Engineer: The target is a minor tail protein, or possibly one domain of it, with this sequence: MIPAQLNTLCAAYGNVDGMSLHTTSGTDTSNMLGSKESLVAWSSPANGVMSSTATFDAVSGLVRFVRVWDGTVFVEEFPVNAGAGVEVVAQDVTVAIQHRVTE

The starting binder is a 121-residue nanobody: QVQLVETGGGLVQPGGSLRLSCTASGFTSNNFLLHWVRQAPGKGLEWLSGILVSLDLKFYADSVKGRFTISRDNAKNTLYLQMNSLQPDDTAVYFCAKSSKSLRLDEMDYWGQGTQVTVSS

Co-folded model of the target and the binder:
Amino acid sequence: MIPAQLNTLCAAYGNVDGMSLHTTSGTDTSNMLGSKESLVAWSSPANGVMSSTATFDAVSGLVRFVRVWDGTVFVEEFPVNAGAGVEVVAQDVTVAIQHRVTE
Amino acid sequence: QVQLVETGGGLVQPGGSLRLSCTASGFTSNNFLLHWVRQAPGKGLEWLSGILVSLDLKFYADSVKGRFTISRDNAKNTLYLQMNSLQPDDTAVYFCAKSSKSLRLDEMDYWGQGTQVTVSS
């Protein structure tokens, strides 16, 4: 697959615009820590990779999973620390996310 | 065996910048956090910042937000602390530490030897 085709496939993920933090695995907004936050504009795809971030203010609890959204539609869930999570108390949290398409 | 080794300390003038490095070795997974912690003369340990090694998940104490930046080079297994706008009360020994899932100082299971930072005119 040539670089332009990889970047076209990569950019299709660019509709993902939201992120949420959770204590339990799932596909909805239940057991959310804090609020759903917007992703910053995705970087331009390069070599099939693009990046974004979200920032969560003053989070308390066990952050075990991160979910990403296209509006209200669940897209994907990622385990934090292999599902063991990170315990935080009133801590600002910044989550970086990469999307990668490979041949 | 796990080892953490800090470098990059030294003497800097007020308002100056310094980058600390911590080389981490002997880990068998990436499911843990690395931290920067400092101890000023005659004071207790102060947690400054942490990063989850498996993700770019970063945490900062209020006292250093906006001035200090934690980062990691995955290829070199090296943790960095970029320190800007340094003032005399930033003078301390700076430690690299590891924990399994917590930001609590009493849950750090490995510590480096520390590197001295002195901010003085």
């Amino acid at each position: 697959m040539i670089p332009a085709q990889l970047n076209t496939l990569c950019a299709a993920y660019g509709n993902v615009d939201g992120m949420s933090l959770h204590t339990t695995s799932g596909t909805d907004t239940s057991n959310m820590l804090g609020s759903k936050e917007s992703l910053v504009a995705w970087s331009s795809p390069a070599n099939g990779v693009m990046s974004s971030t979200a920032t969560f203010d003053a989070v308390s609890g066990l952050v075990r999973f991160v979910r990403v959204w296209d509006g209200t539609v669940f897209v994907e869930e990622f385990p934090v620390n292999a599902g063991a999570g990170v315990e935080v108390v009133a801590q600002d949290v910044t989550v970086a996310i990469q999307h990668r398409v490979t041949e | 065996q796990v080892q953490l080794v800090e470098t990059g300390g030294g003497l800097v003038q007020p308002g100056g910048s310094l980058r600390l490095s911590c080389t981490a070795s002997g880990f068998t997974s990436n499911n843990f956090l690395l931290h920067w912690v400092r101890q000023a003369p005659g004071k207790g340990l102060e947690w400054l910042s942490g990063i989850l090694v498996s993700l770019d998940l970063k945490f900062y104490a209020d006292s250093v937000k906006g001035r200090f930046t934690i980062s990691r080079d995955n290829a070199k297994n090296t943790l960095y602390l970029q320190m800007n706008s340094l003032q005399p009360d930033d003078t301390a020994v700076y430690f690299c530490a590891k924990s399994s899932k917590s930001l609590r100082l009493d849950e750090m299971d490995y510590w480096g030897q520390g590197t001295q930072v002195t901010v003085s005119s």

Which part of the target are we looking at?

Analyst: The site comprises target residues Gln5 to Leu9, Val63, and most of Pro79 to Ala96, largely strands and loops. All the structures and effects I describe come from computational prediction rather than measurement, and real binding may differ. Numbering runs sequentially along each chain, without an antibody scheme. Each design is compared with the incumbent, the best so far, beginning with the starting nanobody.

Engineer: Is binding preserved when the binder's CDR2 carries aspartate 56 to asparagine?

Analyst: No, predicted binding is reduced. Neither the start nor this design can be placed reliably on the target, so contacts can't explain it. Asparagine keeps roughly the same shape without the negative charge, which suggests that the carboxylate is useful.

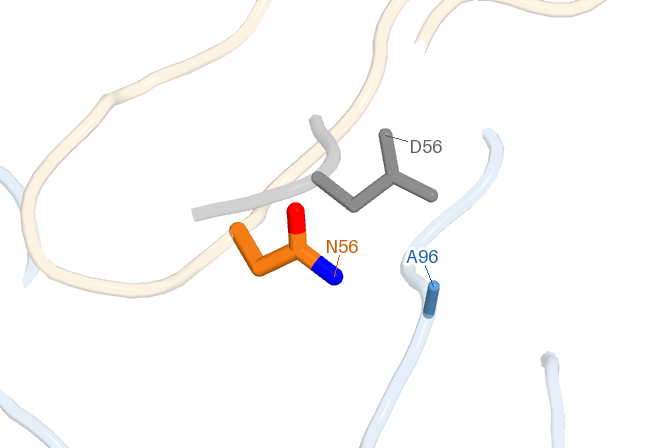
Aspartate 56 to asparagine is shown with target Ala96, with the old side chain gray, the new one orange and the target blue. Dashes in these pictures mark polar contacts in a single prediction; the text goes by what most predictions agree on, which may be fewer bonds.

Engineer: Is complex formation favoured or disfavoured by leucine 33 to tryptophan, in CDR1?

Analyst: Disfavoured, in the prediction. The binding geometry remains uncertain. Both residues are hydrophobic, but tryptophan's broad, rigid rings may fit poorly where a compact, branched side chain sits.

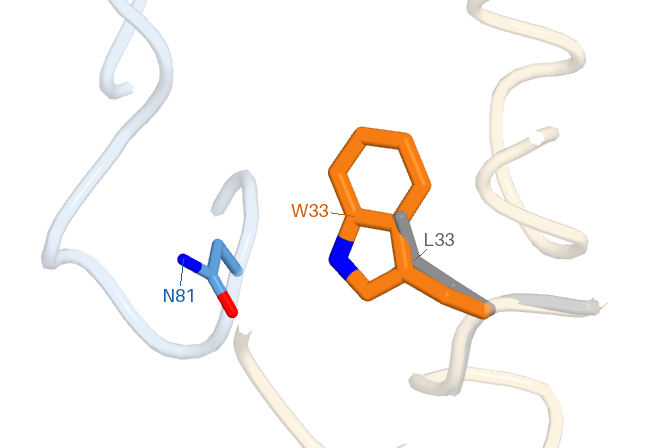
Leucine 33 to tryptophan is shown with target Asn81, with the old binder laid onto the new pose.

Engineer: With aspartate 56 to glycine, would binding suffer?

Analyst: Yes, it is expected to suffer, again without a dependable pose. Glycine removes the side chain and loosens the backbone. Like asparagine, it also loses the charge, a possible common cause.

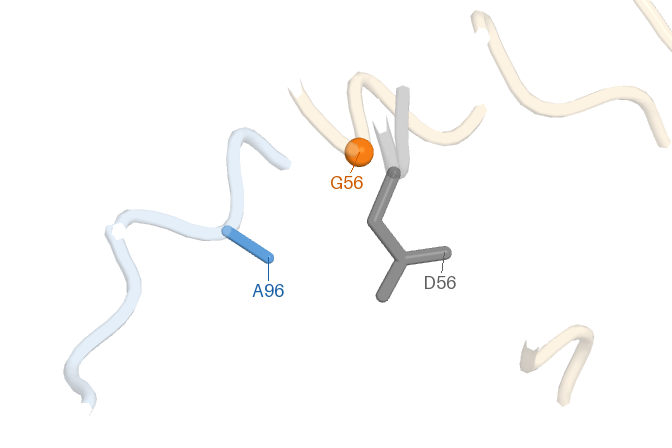
Aspartate 56 to glycine is shown with target Ala96.

Engineer: Does leucine 33 to isoleucine preserve binding?

Analyst: No, modelled binding falls, and there are no trustworthy contacts to compare. Isoleucine is the same size as leucine but branches closer to the backbone, so shape may matter here as well as bulk.

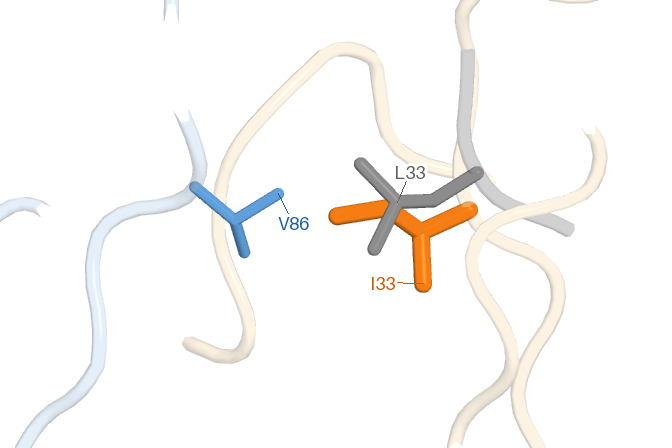
Leucine 33 to isoleucine appears with target Val86.

Engineer: Take leucine 52 to tyrosine in CDR2 with leucine 103 to phenylalanine in CDR3. Is the complex favoured or disfavoured?

Analyst: It is predicted to be disfavoured. Both mutations replace an aliphatic side chain with a larger aromatic one. With the pose unresolved and the mutations made together, I can't blame either individually.

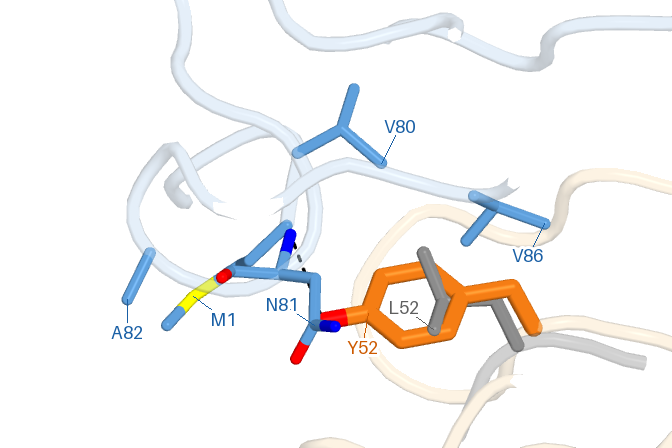
Leucine 52 to tyrosine appears with target Met1, Val80, Asn81, Ala82 and Val86.

Engineer: Would binding suffer from serine 54 to histidine, in CDR2?

Analyst: Yes, computed binding suffers. A small hydroxyl-bearing side chain gives way to an imidazole ring. The loop may have little room for it, although no reliable structure of the complex supports that guess.

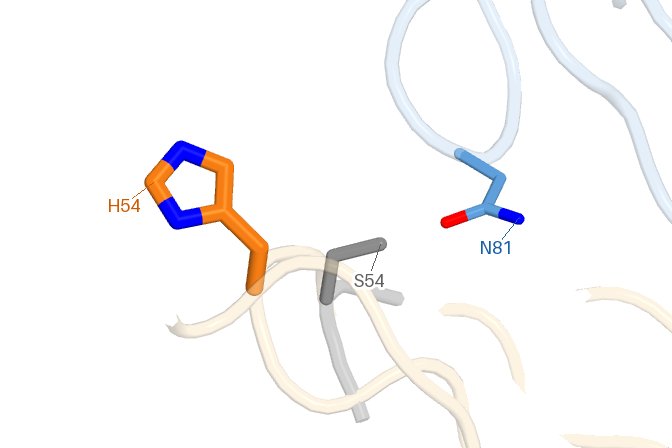
Serine 54 to histidine is drawn with target Asn81.

Engineer: Is binding preserved with lysine 101 to valine, in CDR3?

Analyst: No, it is predicted to weaken. A long, flexible, positive side chain becomes short, branched and nonpolar. The binder's placement is too uncertain to say which difference matters.

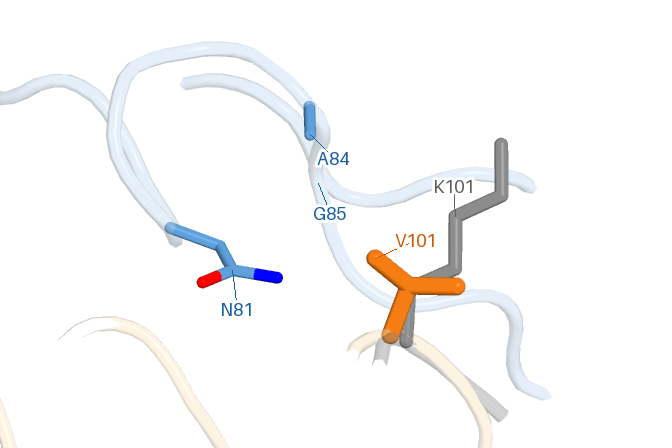
Lysine 101 to valine is drawn with target Asn81, Ala84 and Gly85.

Engineer: Within CDR2, do leucine 52 to tyrosine and leucine 57 to valine together favour or disfavour the complex?

Analyst: They disfavour it, as modelled. One position gains bulk and a hydroxyl while the other loses hydrophobic reach. Tyr52 is shared with the earlier pair, which makes it a suspect, but neither design isolates it or gives usable contacts.

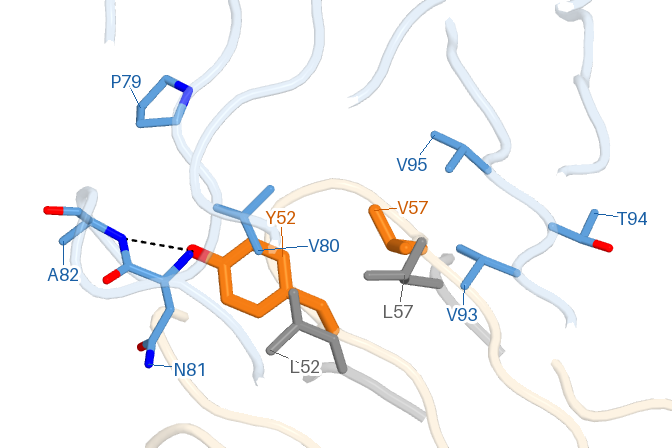
Leucine 52 to tyrosine and leucine 57 to valine appear with target Pro79 to Ala82 and Val93 to Val95.

Engineer: If the mutation were leucine 33 to methionine, would binding suffer?

Analyst: Yes, predicted binding drops, with the pose still unsettled. Methionine is hydrophobic too, but unbranched and more flexible. Since tryptophan and isoleucine also fall short, I infer a preference for leucine's particular shape.

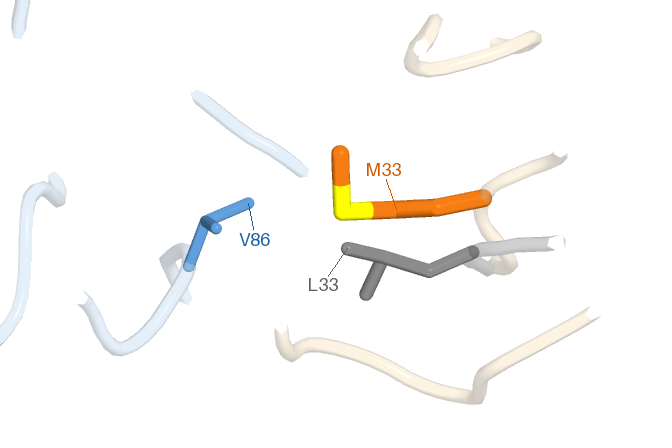
Leucine 33 to methionine is shown with target Val86.

Engineer: Is binding preserved with asparagine 31 to alanine, in CDR1?

Analyst: No, it is expected to decline. Alanine shortens the side chain and removes an amide capable of hydrogen bonding. Either reach or polarity could matter, and there are no firm contacts to decide between them.

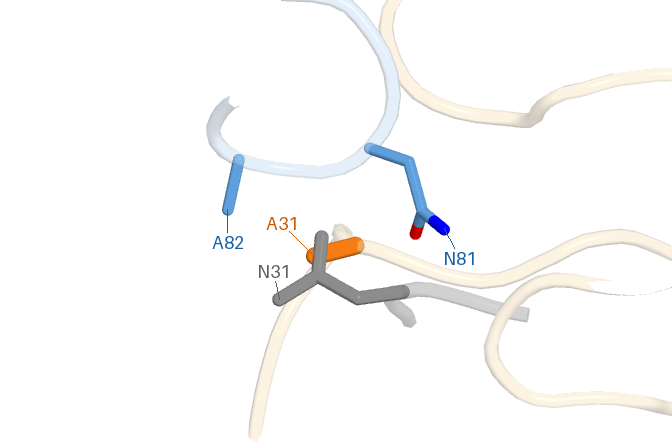
Asparagine 31 to alanine is shown with target Asn81 and Ala82.

Engineer: Is complex formation favoured or disfavoured by leucine 52 to phenylalanine with serine 54 to threonine?

Analyst: Disfavoured, according to the prediction, so the start remains the incumbent. Both mutations add bulk to CDR2. Crowding would fit the other results at these positions, but it remains a guess without a credible pose.

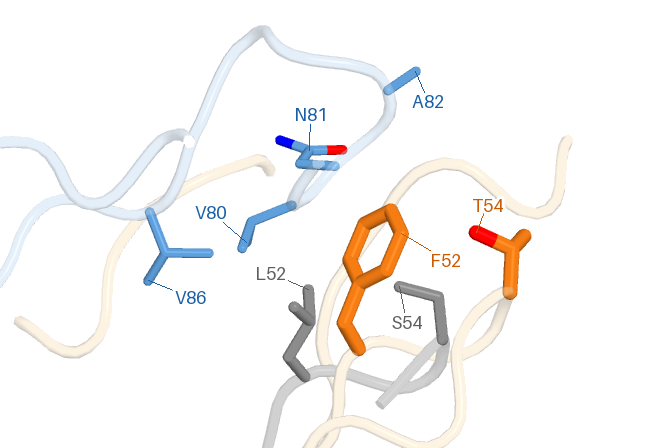
Leucine 52 to phenylalanine and serine 54 to threonine appear with target Val80, Asn81, Ala82 and Val86.

Engineer: Would binding suffer from asparagine 31 to glutamine in CDR1 together with serine 100 to tyrosine in CDR3?

Analyst: No, predicted binding actually improves greatly. Where the start has no settled placement, this design has a defined interface. The binder's Gln31 rests against target Ala82, and its Tyr100 forms a backbone hydrogen bond to target Asn81.

Glutamine keeps the amide and adds a methylene, which may help it reach that small nonpolar surface. Tyrosine may influence how CDR3 sits, though a backbone bond doesn't itself explain a need for the ring. Neither mutation can take the credit alone, and both carry forward in the new incumbent.

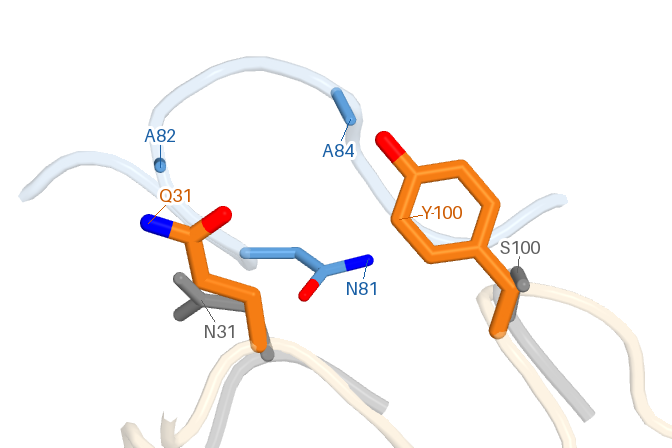
Asparagine 31 to glutamine and serine 100 to tyrosine appear with target Asn81, Ala82 and Ala84.

Engineer: On that incumbent, is binding preserved with phenylalanine 32 to histidine, in CDR1?

Analyst: No, modelled binding is sharply reduced. The binder's Phe32 makes a backbone hydrogen bond to target Asn81, whereas with histidine the whole pose becomes uncertain. Histidine offers the same backbone groups, so I infer that the larger, more hydrophobic phenyl ring helps hold the loop in position.

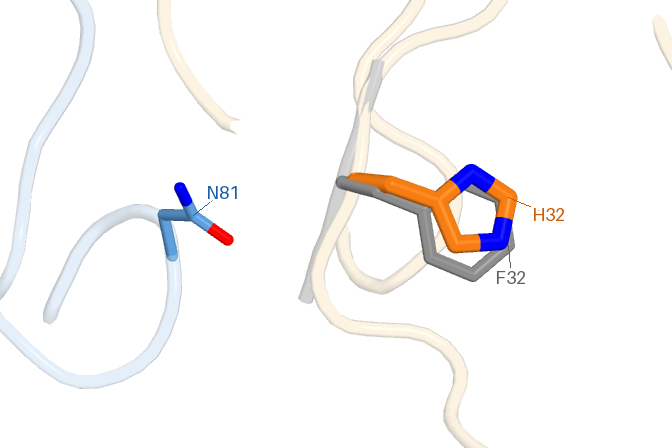
Phenylalanine 32 to histidine is drawn with target Asn81.

Engineer: Does serine 102 to threonine, in CDR3, favour or disfavour the complex?

Analyst: It favours it in the prediction, and Thr102 joins the incumbent. The binder's Ser102 has no consistent contact with the target, and threonine only grazes target Glu87. That hardly explains the gain. Threonine keeps the hydroxyl and adds a methyl near the backbone, which might steady the loop.

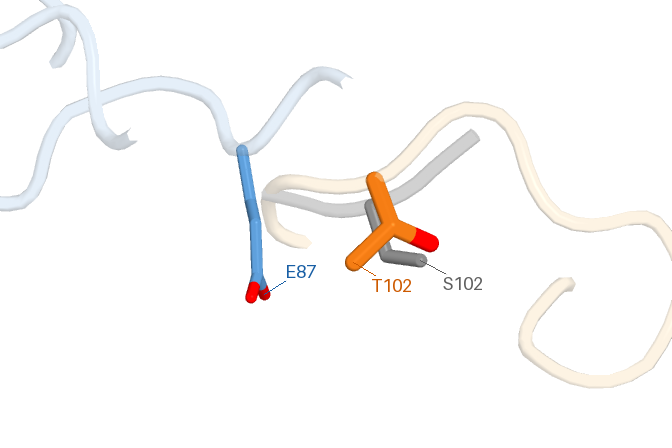
Serine 102 to threonine is drawn with target Glu87.

Engineer: Would binding suffer with leucine 52 to tyrosine as the only new mutation?

Analyst: Yes, it is expected to suffer badly. The binder's Leu52 nestles against target Val80, Asn81 and Val86, and with tyrosine no reliable pose remains. Leucine suits those nonpolar valines, while a longer, rigid ring with a polar tip probably fits poorly. This time the loss belongs to that mutation alone.

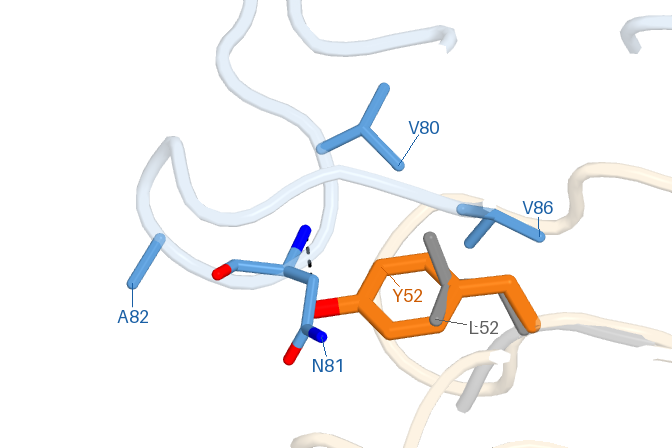
Leucine 52 to tyrosine is shown with target Val80, Asn81, Ala82 and Val86.

Engineer: Is binding preserved with lysine 58 to isoleucine, in CDR2?

Analyst: Preserved and improved, the prediction says, so Ile58 carries forward. Either residue hydrogen bonds backbone to backbone with target Thr94. The differences lie nearby: binder Leu55 gains packing against target Leu9, while binder Asp56 gains a hydrogen bond to target Thr8 and loses its packing against target Ala96.

Isoleucine branches at the beta carbon and tends to favour an extended backbone. It may therefore help align CDR2 along the target strand, although removing lysine's charge could also contribute.

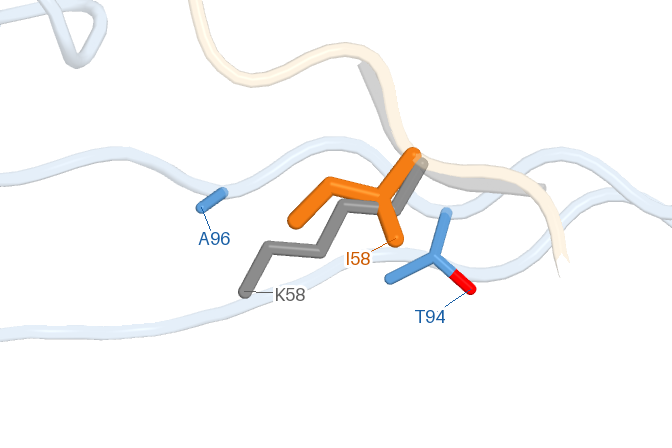
Lysine 58 to isoleucine is shown with target Thr94 and Ala96.

Engineer: Is the complex favoured or disfavoured by leucine 52 to lysine with aspartate 56 to asparagine?

Analyst: Strongly disfavoured, as computed. In the incumbent, Leu52 lies against target Asn81 and Val86. The binder's Asp56 pairs its backbone with those of target Asn7 and Ala96, and both touches and hydrogen bonds to target Thr8. The mutated binder can no longer be placed with confidence.

Lysine may bring a charge onto a partly nonpolar patch, and asparagine may weaken the bond to target Thr8. This design can't separate those effects, and neither mutation is kept.

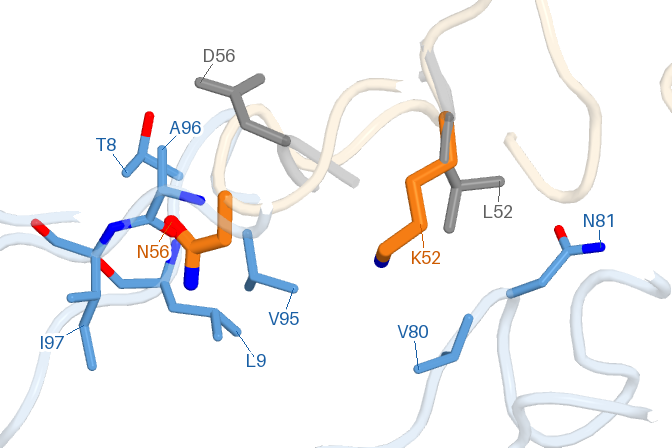
Leucine 52 to lysine and aspartate 56 to asparagine are laid onto the earlier design's pose, with target Thr8, Leu9, Val80, Asn81 and Val95 to Ile97.

Engineer: Which design ranks best overall?

Analyst: The one combining asparagine 31 to glutamine, lysine 58 to isoleucine, serine 100 to tyrosine and serine 102 to threonine. Its predicted binding is far better than the start's, and its interface is modelled with confidence.

Its sequence is: QVQLVETGGGLVQPGGSLRLSCTASGFTSNQFLLHWVRQAPGKGLEWLSGILVSLDLIFYADSVKGRFTISRDNAKNTLYLQMNSLQPDDTAVYFCAKSYKTLRLDEMDYWGQGTQVTVSS

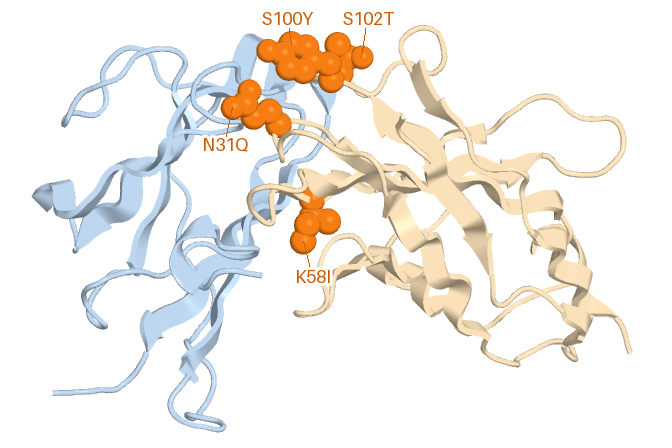
The whole final complex is shown with the target pale blue, the binder pale orange and the side chains that differ from the start as orange spheres.

Engineer: What does this target want from a binder?

Analyst: The predictions favour backbone pairing supported by closely fitted hydrophobic side chains. In CDR2, Asp56 pairs with target Asn7 and Ala96, and Ile58 with target Thr94. Side chains matter even at these positions: aspartate outranks asparagine and glycine at 56, and isoleucine outranks lysine at 58.

The hydrophobic packing centres on target Val86, which meets binder Leu33, Leu52, Leu57 and Phe59. Binder Leu57 also covers target Val93 and Val95, Phe59 reaches target Val88, Gln91 and Val93, and Leu55 meets target Leu9.

CDR1 and CDR3 add backbone hydrogen bonds, from Phe32 and Tyr100 to target Asn81 and from Lys101 to target Glu87. Here the predictions favour phenylalanine at 32, threonine at 102, and the pairing of Tyr100 with Gln31, whose longer amide side chain accompanies a contact with target Ala82.

The framework takes part too. Its Trp47, along with CDR3's Leu103, lies against target Gln91, and its Tyr60 makes a backbone hydrogen bond to the same residue. Binder Lys65 forms a salt bridge with target Asp92, while binder Asp62 puts a like charge close by. These framework positions are untested, so their preferences are unknown.

Engineer: And what should a binder avoid?

Analyst: The clearest predicted penalties come from histidine at 32 and tyrosine at 52. Phenylalanine and lysine at 52 also lose, though only alongside other mutations. With less structural support, the predictions disfavour alanine at 31, histidine at 54, valine at 101, and tryptophan, isoleucine or methionine at 33. Around target Val86 they favour keeping the binder's leucines, whose shape appears to count for more than added bulk.